# Shaping a Nanobody Against a DGC Domain Protein

An arginine sits on a helix of our target, a DGC domain protein from Methanomicrobiales, and offers a binder three things: a positive charge, a long side chain to lean against, and a backbone open to hydrogen bonding.

Target sequence: MAFTVITCSGVSNTGKLTAQTGPALMRRCGGRIEACIAATRPTAALETAVRHADRILVLDGCGDCCGRKKLRALGVEPHLHIVATDCGIVKNGMAEPRFDEIERLSAAVMDAIRG

Starting nanobody: EVQVVESGGGLVQPGGSLRLSCAASGFSFSFSRADVGWYRQAPGNQHERVAIIMSDGGTEYPDSVKGRFTISRDNAKNTGYLQMNSLKSEDTAVYYCATILETSDGIYRAYWGQGTQVTVSS

Predicted structure:
């Protein structure tokens, strides 16, 4: 049983963080994450990813929840929803994500998919 | 459709070596842009990543295999390799290869092989 990750992938530091963390998780979570797509991709690509998904995890950067809102517009509810700013990551304009932020967000996701 | 096939597993004594191969193929597949990872699962355990080689050539290993396992790739042959030296009984597991790449639709996907058994036993 595996997750498809939908990332916010916005332009803020936390949005960029989700865009980098999704693929990093696939490299780390052998078998538990099978696909990752940015919510900024065209609706047809999102629908394809959702149609093939076993479970859906939405990874949003902040409380605006752009990724979850995009899925809700498609009539889809995620199995898990994680927001980077809820994991102790600070929104900081359009700064580039740091490695420690990627590690922190990755750890939070890995803990959540374990349960 | 992308296909991944592992080979090279088998039975080996402690201290021995094996070289695993991960052959990838498929329509629209660009192996040179993919990351290649090796993962293992022993009965009763979770999957553990034992090596990854990124498309830019960067590699990562957990401490449990660092210095003993070496991952490499040959992009001309669409093949990844895992050289496993100084094998121990705790290395006994099914070893899986995965390739991770962005498809033309912008979806990152992991493509898994069927697994190959490695058994380290006297």
């Amino acid at each position: 049983m595996a997750f498809t990750v939908i990332t916010c992938s916005g332009v803020s530091n936390t949005g960029k963080l989700t865009a980098q963390t999704g693929p990093a998780l696939m490299r780390r979570c052998g078998g538990r994450i099978e696909a990752c797509i940015a919510a900024t991709r065209p609706t047809a690509a999102l629908e394809t990813a959702v149609r093939h998904a076993d479970r859906i995890l939405v990874l949003d950067g902040c409380g605006d929840c752009c990724g979850r809102k995009k899925l809700r517009a498609l009539g889809v509810e995620p199995h898990l929803h994680i927001v980077a700013t809820d994991c102790g990551i600070v929104k900081n304009g359009m700064a580039e994500p740091r490695f420690d932020e990627i590690e922190r967000l990755s750890a939070a996701v890995m803990d959540a998919i374990r349960g | 459709e992308v296909q991944v096939v592992e080979s090279g597993g088998g039975l080996v004594q402690p201290g021995g070596s094996l070289r695993l191969s991960c052959a990838a193929s498929g329509f629209s597949f660009s192996f040179s842009r993919a990351d290649v990872g090796w993962y293992r699962q022993a009965p009763g355990n979770q999957h553990e990543r034992v090596a990854i080689i990124m498309s830019d050539g960067g590699t990562e290993y957990p401490d449990s295999v660092k210095g003993r396992f070496t991952i490499s790739r040959d992009n001309a042959k669409n093949t990844g390799y895992l050289q496993m030296n100084s094998l121990k009984s705790e290395d006994t597991a099914v070893y899986y290869c995965a390739t991770i790449l962005e498809t033309s639709d912008g979806i990152y996907r992991a493509y898994w092989g069927q697994g190959t058994q490695v058994t380290v036993s006297s």

Every structure and binding outcome here comes from computation, and nothing has been measured. Numbering runs sequentially along each chain, without an antibody scheme.

That arginine is target R27. Binder D35 forms a salt bridge with it, binder I52 rests against it, and framework residues Y39 and R49 hydrogen-bond to its backbone. Nearby, the binder's CDR3 loop pairs backbone to backbone with target E34 and C36. Each round changes the binder and compares it with the parent sequence, the best design so far.

## Round 1: Y108W

Does Y108W, in CDR3, weaken or strengthen association with the target?

Prediction: It strengthens it, and the change is carried forward.

Both rings lie against target P23, M26 and C36, and both residues make a backbone hydrogen bond with C36. Since the partners are unchanged, the larger tryptophan probably covers this nonpolar patch more fully.

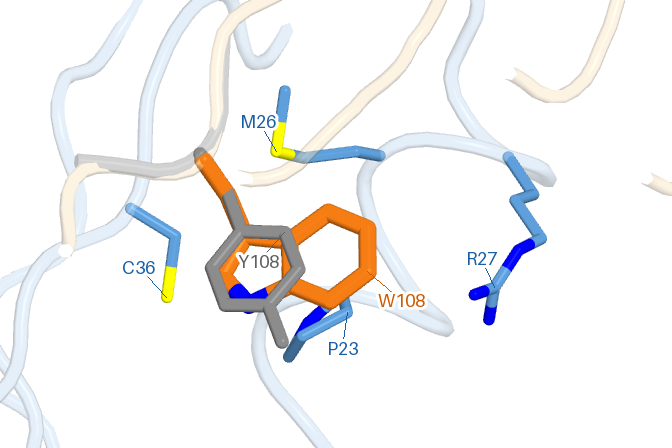
Y108W, with the old side chain gray, the new one orange, and target P23, M26, R27 and C36 blue. Dashes in these pictures mark polar contacts in a single prediction; the text goes by what most predictions agree on, which may be fewer bonds.

## Round 2: S104Y

Can you tell whether S104Y, in CDR3, loosens or tightens the binder's grip?

Prediction: Neither, the grip is essentially unchanged, and the parent sequence stands.

Serine only grazes target R41, and tyrosine finds no lasting partner. A ring seems to add little without a surface to cover.

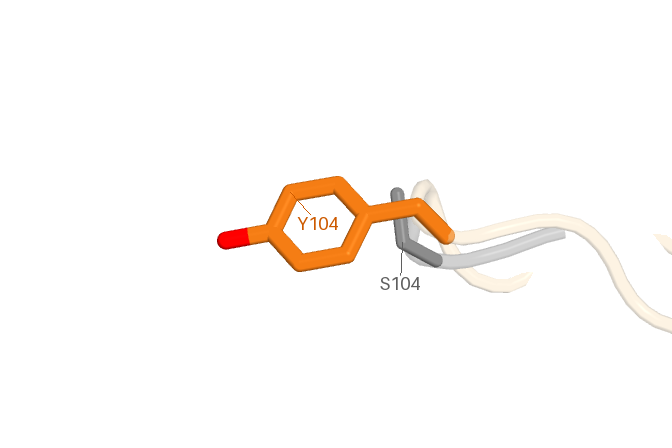
S104Y, with no target residue near enough to draw.

## Round 3: R109S

Should R109S, in CDR3, count as a gain-of-binding variant?

Prediction: No, it loses binding, so arginine stays.

Arginine merely brushes target M26, E34, A35 and T48, yet with serine the binder cannot be placed reliably. Such light contacts hardly explain the loss; perhaps a large side chain supports the loop's shape.

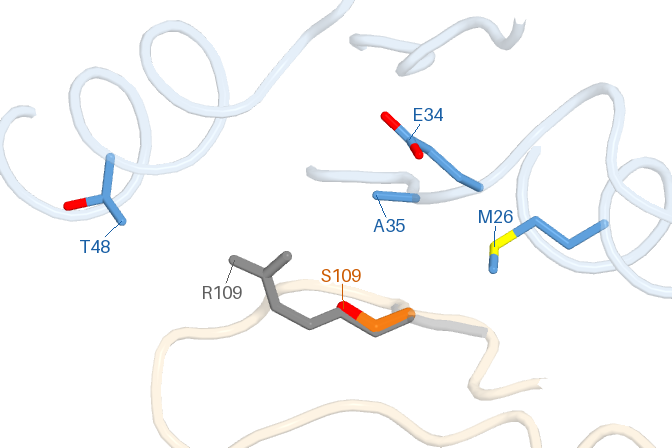
R109S beside target M26, E34, A35 and T48.

## Round 4: M54F, I100L, W108Q

Is M54F in CDR2, with I100L and W108Q in CDR3, an upgrade over the parent sequence?

Prediction: No, it is a large downgrade and is set aside.

In the parent sequence, binder M54 touches target R27, binder I100 touches target M26 and R27, and W108 covers the nonpolar patch. The variant has no dependable bound arrangement. Polar glutamine is a plausible culprit, but the three changes cannot be separated.

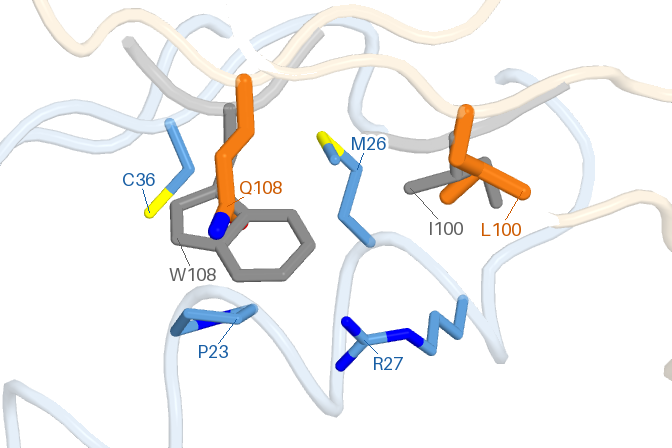
W108Q and I100L near target P23, M26, R27 and C36.

## Round 5: I100M, W108V, R109M

Do the CDR3 changes I100M, W108V and R109M weaken or strengthen association?

Prediction: They weaken it greatly, and none is kept.

The original residues meet the target around M26, while the variant yields no trustworthy placement. All three replacements are nonpolar, which suggests that hydrophobicity without the right shape is insufficient.

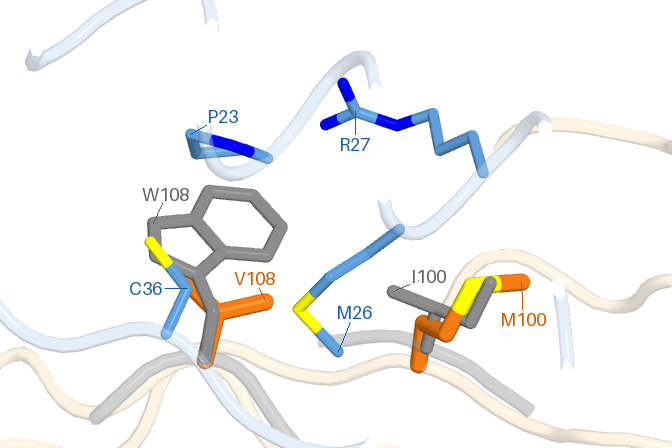
W108V and I100M near target P23, M26, R27 and C36.

## Round 6: I107F

Would you say I107F, in CDR3, loosens or tightens the grip?

Prediction: It loosens it, so isoleucine remains.

Isoleucine rests on target I37, and phenylalanine reaches target A49 as well. The contacts leave the loss unexplained, though a rigid ring may fit awkwardly here.

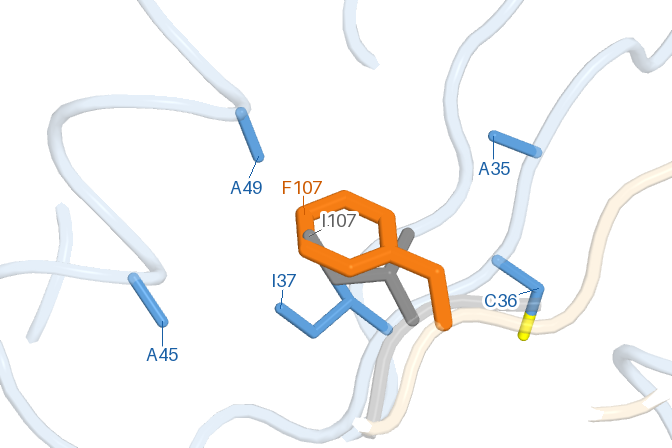
I107F among target A35, C36, I37, A45 and A49.

## Round 7: A110S

Should we consider A110S, in CDR3, a gain-of-binding variant?

Prediction: Yes, it gains binding and joins Y108W in the parent sequence.

Alanine touches target E34 and pairs with it backbone to backbone. Serine keeps that pairing and adds a hydrogen bond from its hydroxyl to the E34 backbone. Satisfying a polar group with so little extra bulk may explain the gain.

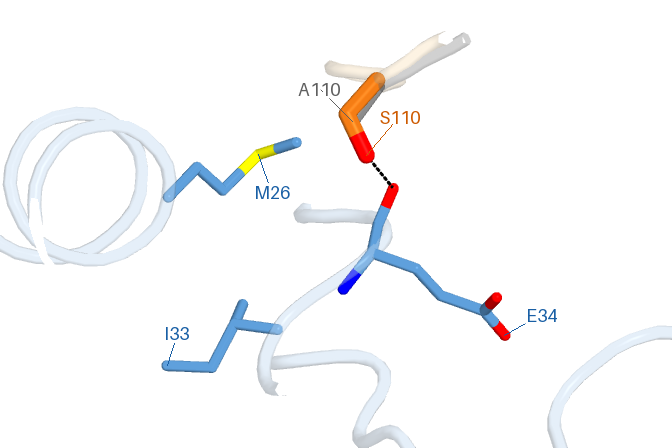
A110S beside target M26, I33 and E34.

## Round 8: I100F

Is I100F, in CDR3, an upgrade for binding?

Prediction: No, it is a downgrade, and I100 stays.

Either side chain lies against target M26 and R27. With the same partners, the likely difference is shape: compact, branched isoleucine may nestle against the helix better than a broad ring.

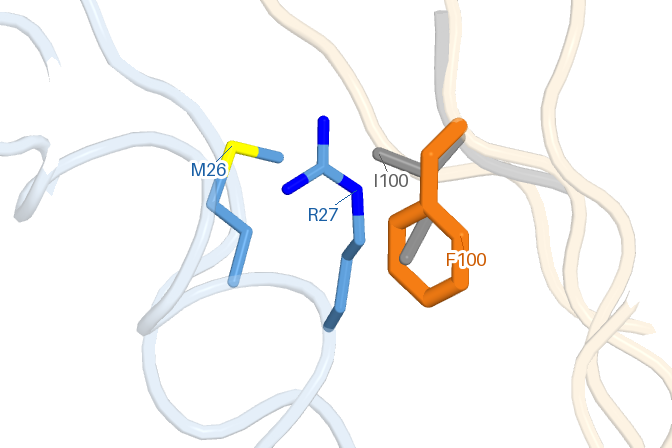
I100F against target M26 and R27.

## Round 9: W108Y

With S110 now in place, does W108Y weaken or strengthen association?

Prediction: It weakens it, so tryptophan is retained.

Tyrosine still touches target P23 and M26 and keeps the backbone bond to target C36, but no longer packs against that cysteine. As in round 1, the larger ring appears to cover the patch better.

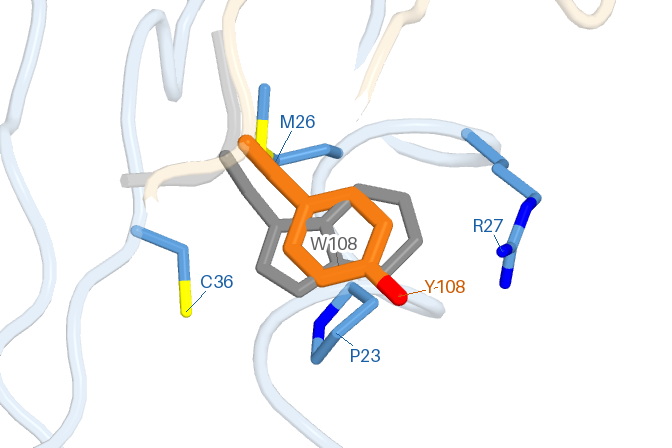
W108Y beside target P23, M26, R27 and C36.

## Round 10: G58T, I107V, R109Y

Can you judge whether G58T in CDR2, with I107V and R109Y in CDR3, loosens or tightens the grip?

Prediction: Neither, it is about the same, and the parent sequence stands.

Binder position 58 has no stable target contact either way. Valine keeps target I37 but gives up A49, while tyrosine settles onto target A35. Binder S110 trades its side-chain bond to target E34 for simple packing. Gains and losses may cancel.

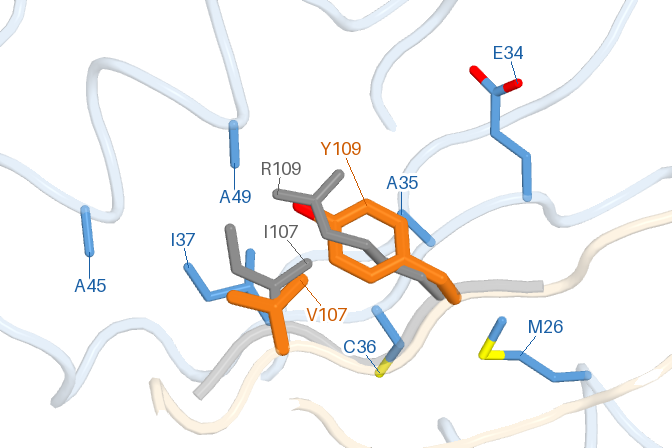
I107V and R109Y near target E34, A35, I37 and A49.

## Round 11: I52Y, I107T, S110L

Do I52Y in CDR2 and I107T and S110L in CDR3 make a gain-of-binding variant?

Prediction: No, the combination loses binding and is dropped.

Tyrosine still meets target R27, and threonine keeps target I37 but loses A49. Leucine touches target G30 and E34 but lacks serine's bonding hydroxyl. Elsewhere, binder D105 gains contact with target A45, binder Y39 loses its bond to target R27, and W108 stops packing against target C36. Added bulk may shift the interface, though no single change can be blamed.

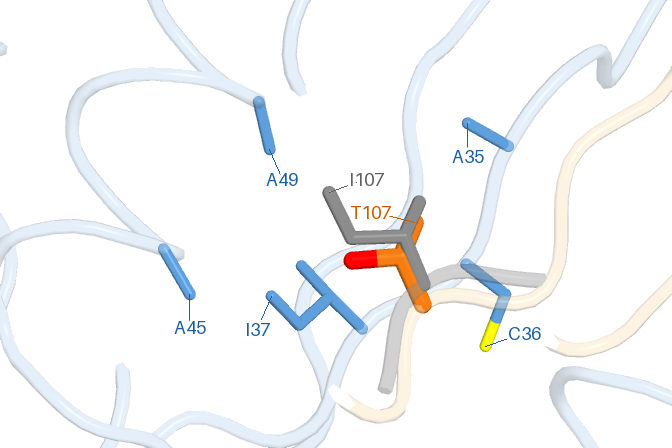
I107T among target A35, C36, I37, A45 and A49.

## Round 12: D35E

Is D35E, in CDR1, an upgrade over the parent sequence?

Prediction: No, it is a downgrade, so aspartate stays.

Both acids form the salt bridge with target R27, and glutamate also leans against it. The charge is the same, so the longer, more flexible side chain may simply be costlier to hold in position.

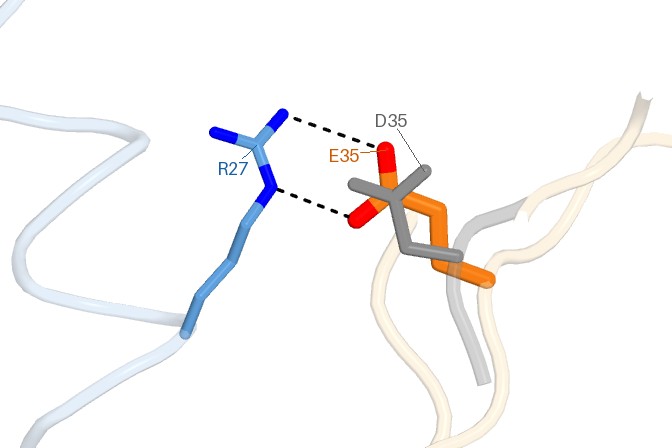
Binder change D35E beside target R27.

## Round 13: G106Y

Does G106Y, in CDR3, weaken or strengthen association?

Prediction: It weakens it, and glycine remains.

Glycine only skims target C36, I37 and R41. Tyrosine adds packing and a backbone hydrogen bond with target A38, and binder I107 now reaches target R41. New contacts do not explain a loss; possibly the loop needs a bend that glycine makes easily.

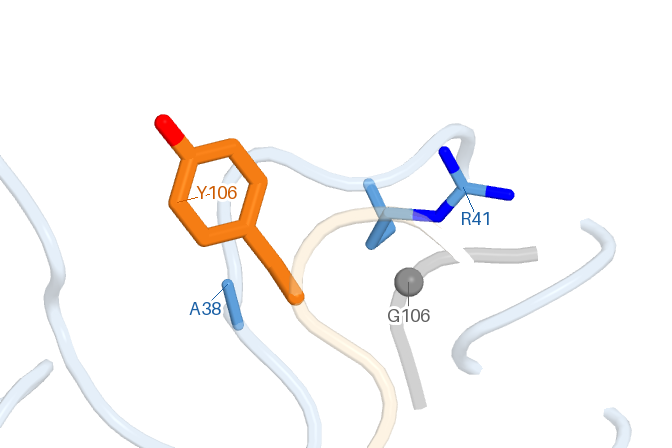
G106Y near target A38 and R41, with the old binder laid onto the new pose.

## Round 14: E60L, I100F, W108P

Would you expect E60L in CDR2, with I100F and W108P in CDR3, to loosen or tighten the grip?

Prediction: They loosen it severely, and all are discarded.

Binder E60 has no regular target partner, whereas I100 and W108 sit against the target helix. No credible complex emerges for the variant. I100F is already unfavorable alone, and proline lacks both an aromatic ring and a backbone NH for pairing with target C36, so both may contribute.

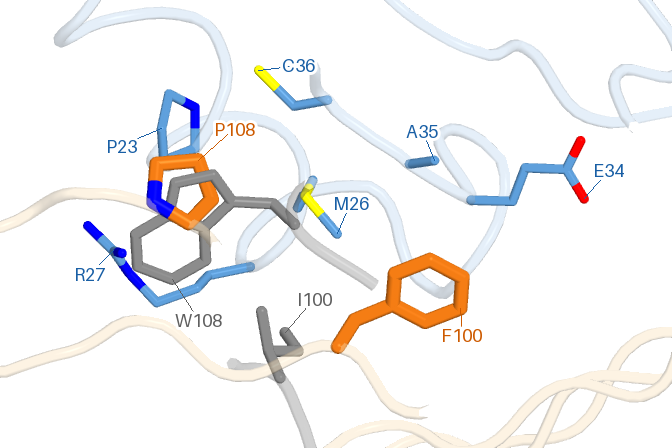
W108P and I100F near target P23, M26, R27 and C36.

## Round 15: L101H, I107V, R109Y

Should the CDR3 combination L101H, I107V and R109Y count as a gain-of-binding variant?

Prediction: Yes, it gains binding, and all three changes enter the parent sequence.

Again valine keeps target I37 but not A49, tyrosine lies on target A35, and S110 loses its side-chain bond to target E34. Now, however, framework residues Y39, Q46 and H47 gain contacts with target C29, R114 and R32, respectively.

This variant differs from round 10 only in carrying L101H and lacking G58T. Neither residue at binder position 101 holds a target contact, so any benefit from histidine is probably indirect, perhaps through loop shape.

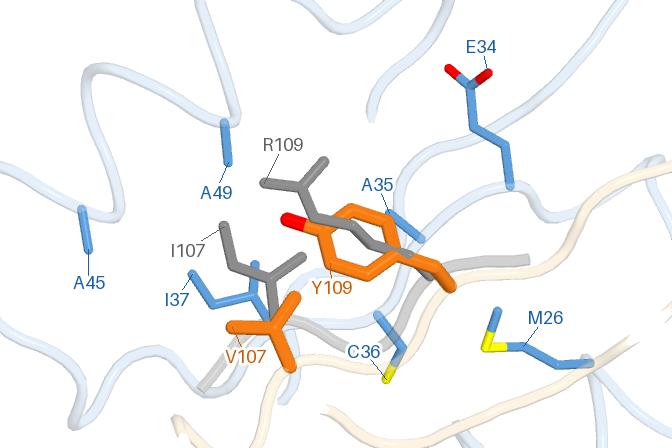
I107V and R109Y beside target E34, A35, I37 and A49.

## Round 16: W108V

Is W108V on its own an upgrade over the parent sequence?

Prediction: No, it is a large downgrade, and tryptophan stays.

Tryptophan here spans target P23, M26 and R27. Valine reaches only M26, although the backbone bond to target C36 survives. The newly gained framework contacts vanish, and binder H47 returns to target G30. Backbone pairing apparently cannot make up for the missing ring.

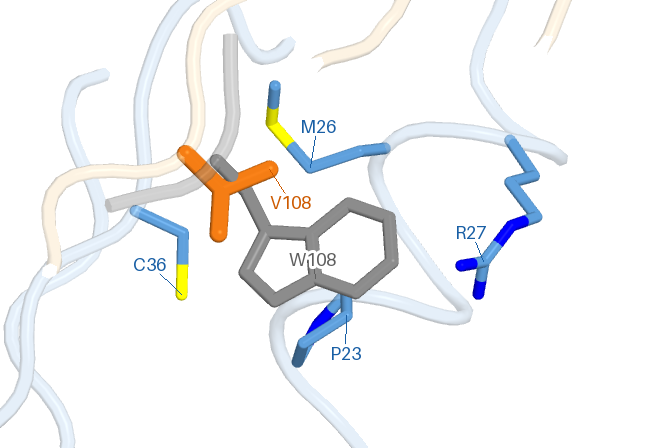
W108V beside target P23, M26, R27 and C36.

## What the target asks of a binder

The best design is that of round 15, carrying L101H, I107V, Y108W, R109Y and A110S. It is predicted to bind far better than the start, with moderate confidence in the modelled interface.

Final sequence: EVQVVESGGGLVQPGGSLRLSCAASGFSFSFSRADVGWYRQAPGNQHERVAIIMSDGGTEYPDSVKGRFTISRDNAKNTGYLQMNSLKSEDTAVYYCATIHETSDGVWYSYWGQGTQVTVSS

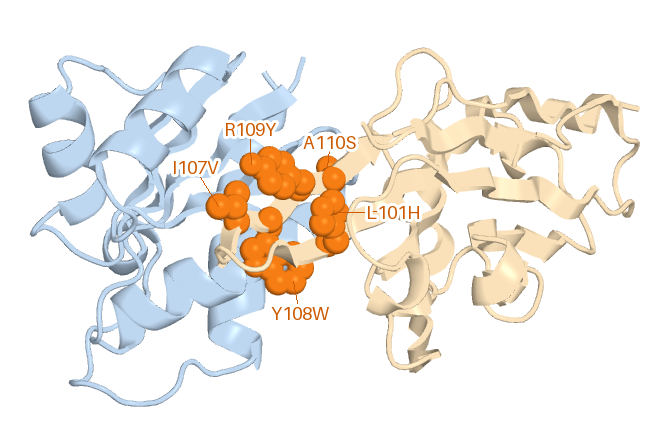
The whole final complex, with the target pale blue, the binder pale orange and side chains that differ from the start as orange spheres.

The predictions favor, most clearly, tryptophan at binder position 108, covering target P23 and M26 while its backbone pairs with C36. Around target R27, they favor the binder's short acidic D35 and branched I100, accompanied by nonpolar I52 and M54 and by hydrogen bonds from Y39 and R49.

Along CDR3, they favor a small polar serine at 110, which in the final design bonds to the backbone of target G30, I33 and E34. Isoleucine or valine at 107 suits target I37, and a large residue such as tyrosine at 109 suits target A35, although valine and tyrosine are tested only in combination.

They disfavor shrinking binder position 108, putting serine at 109, lengthening the acid at 35, and placing aromatic rings at 100, 106 or 107. On this surface, extra contacts alone do not ensure better predicted binding.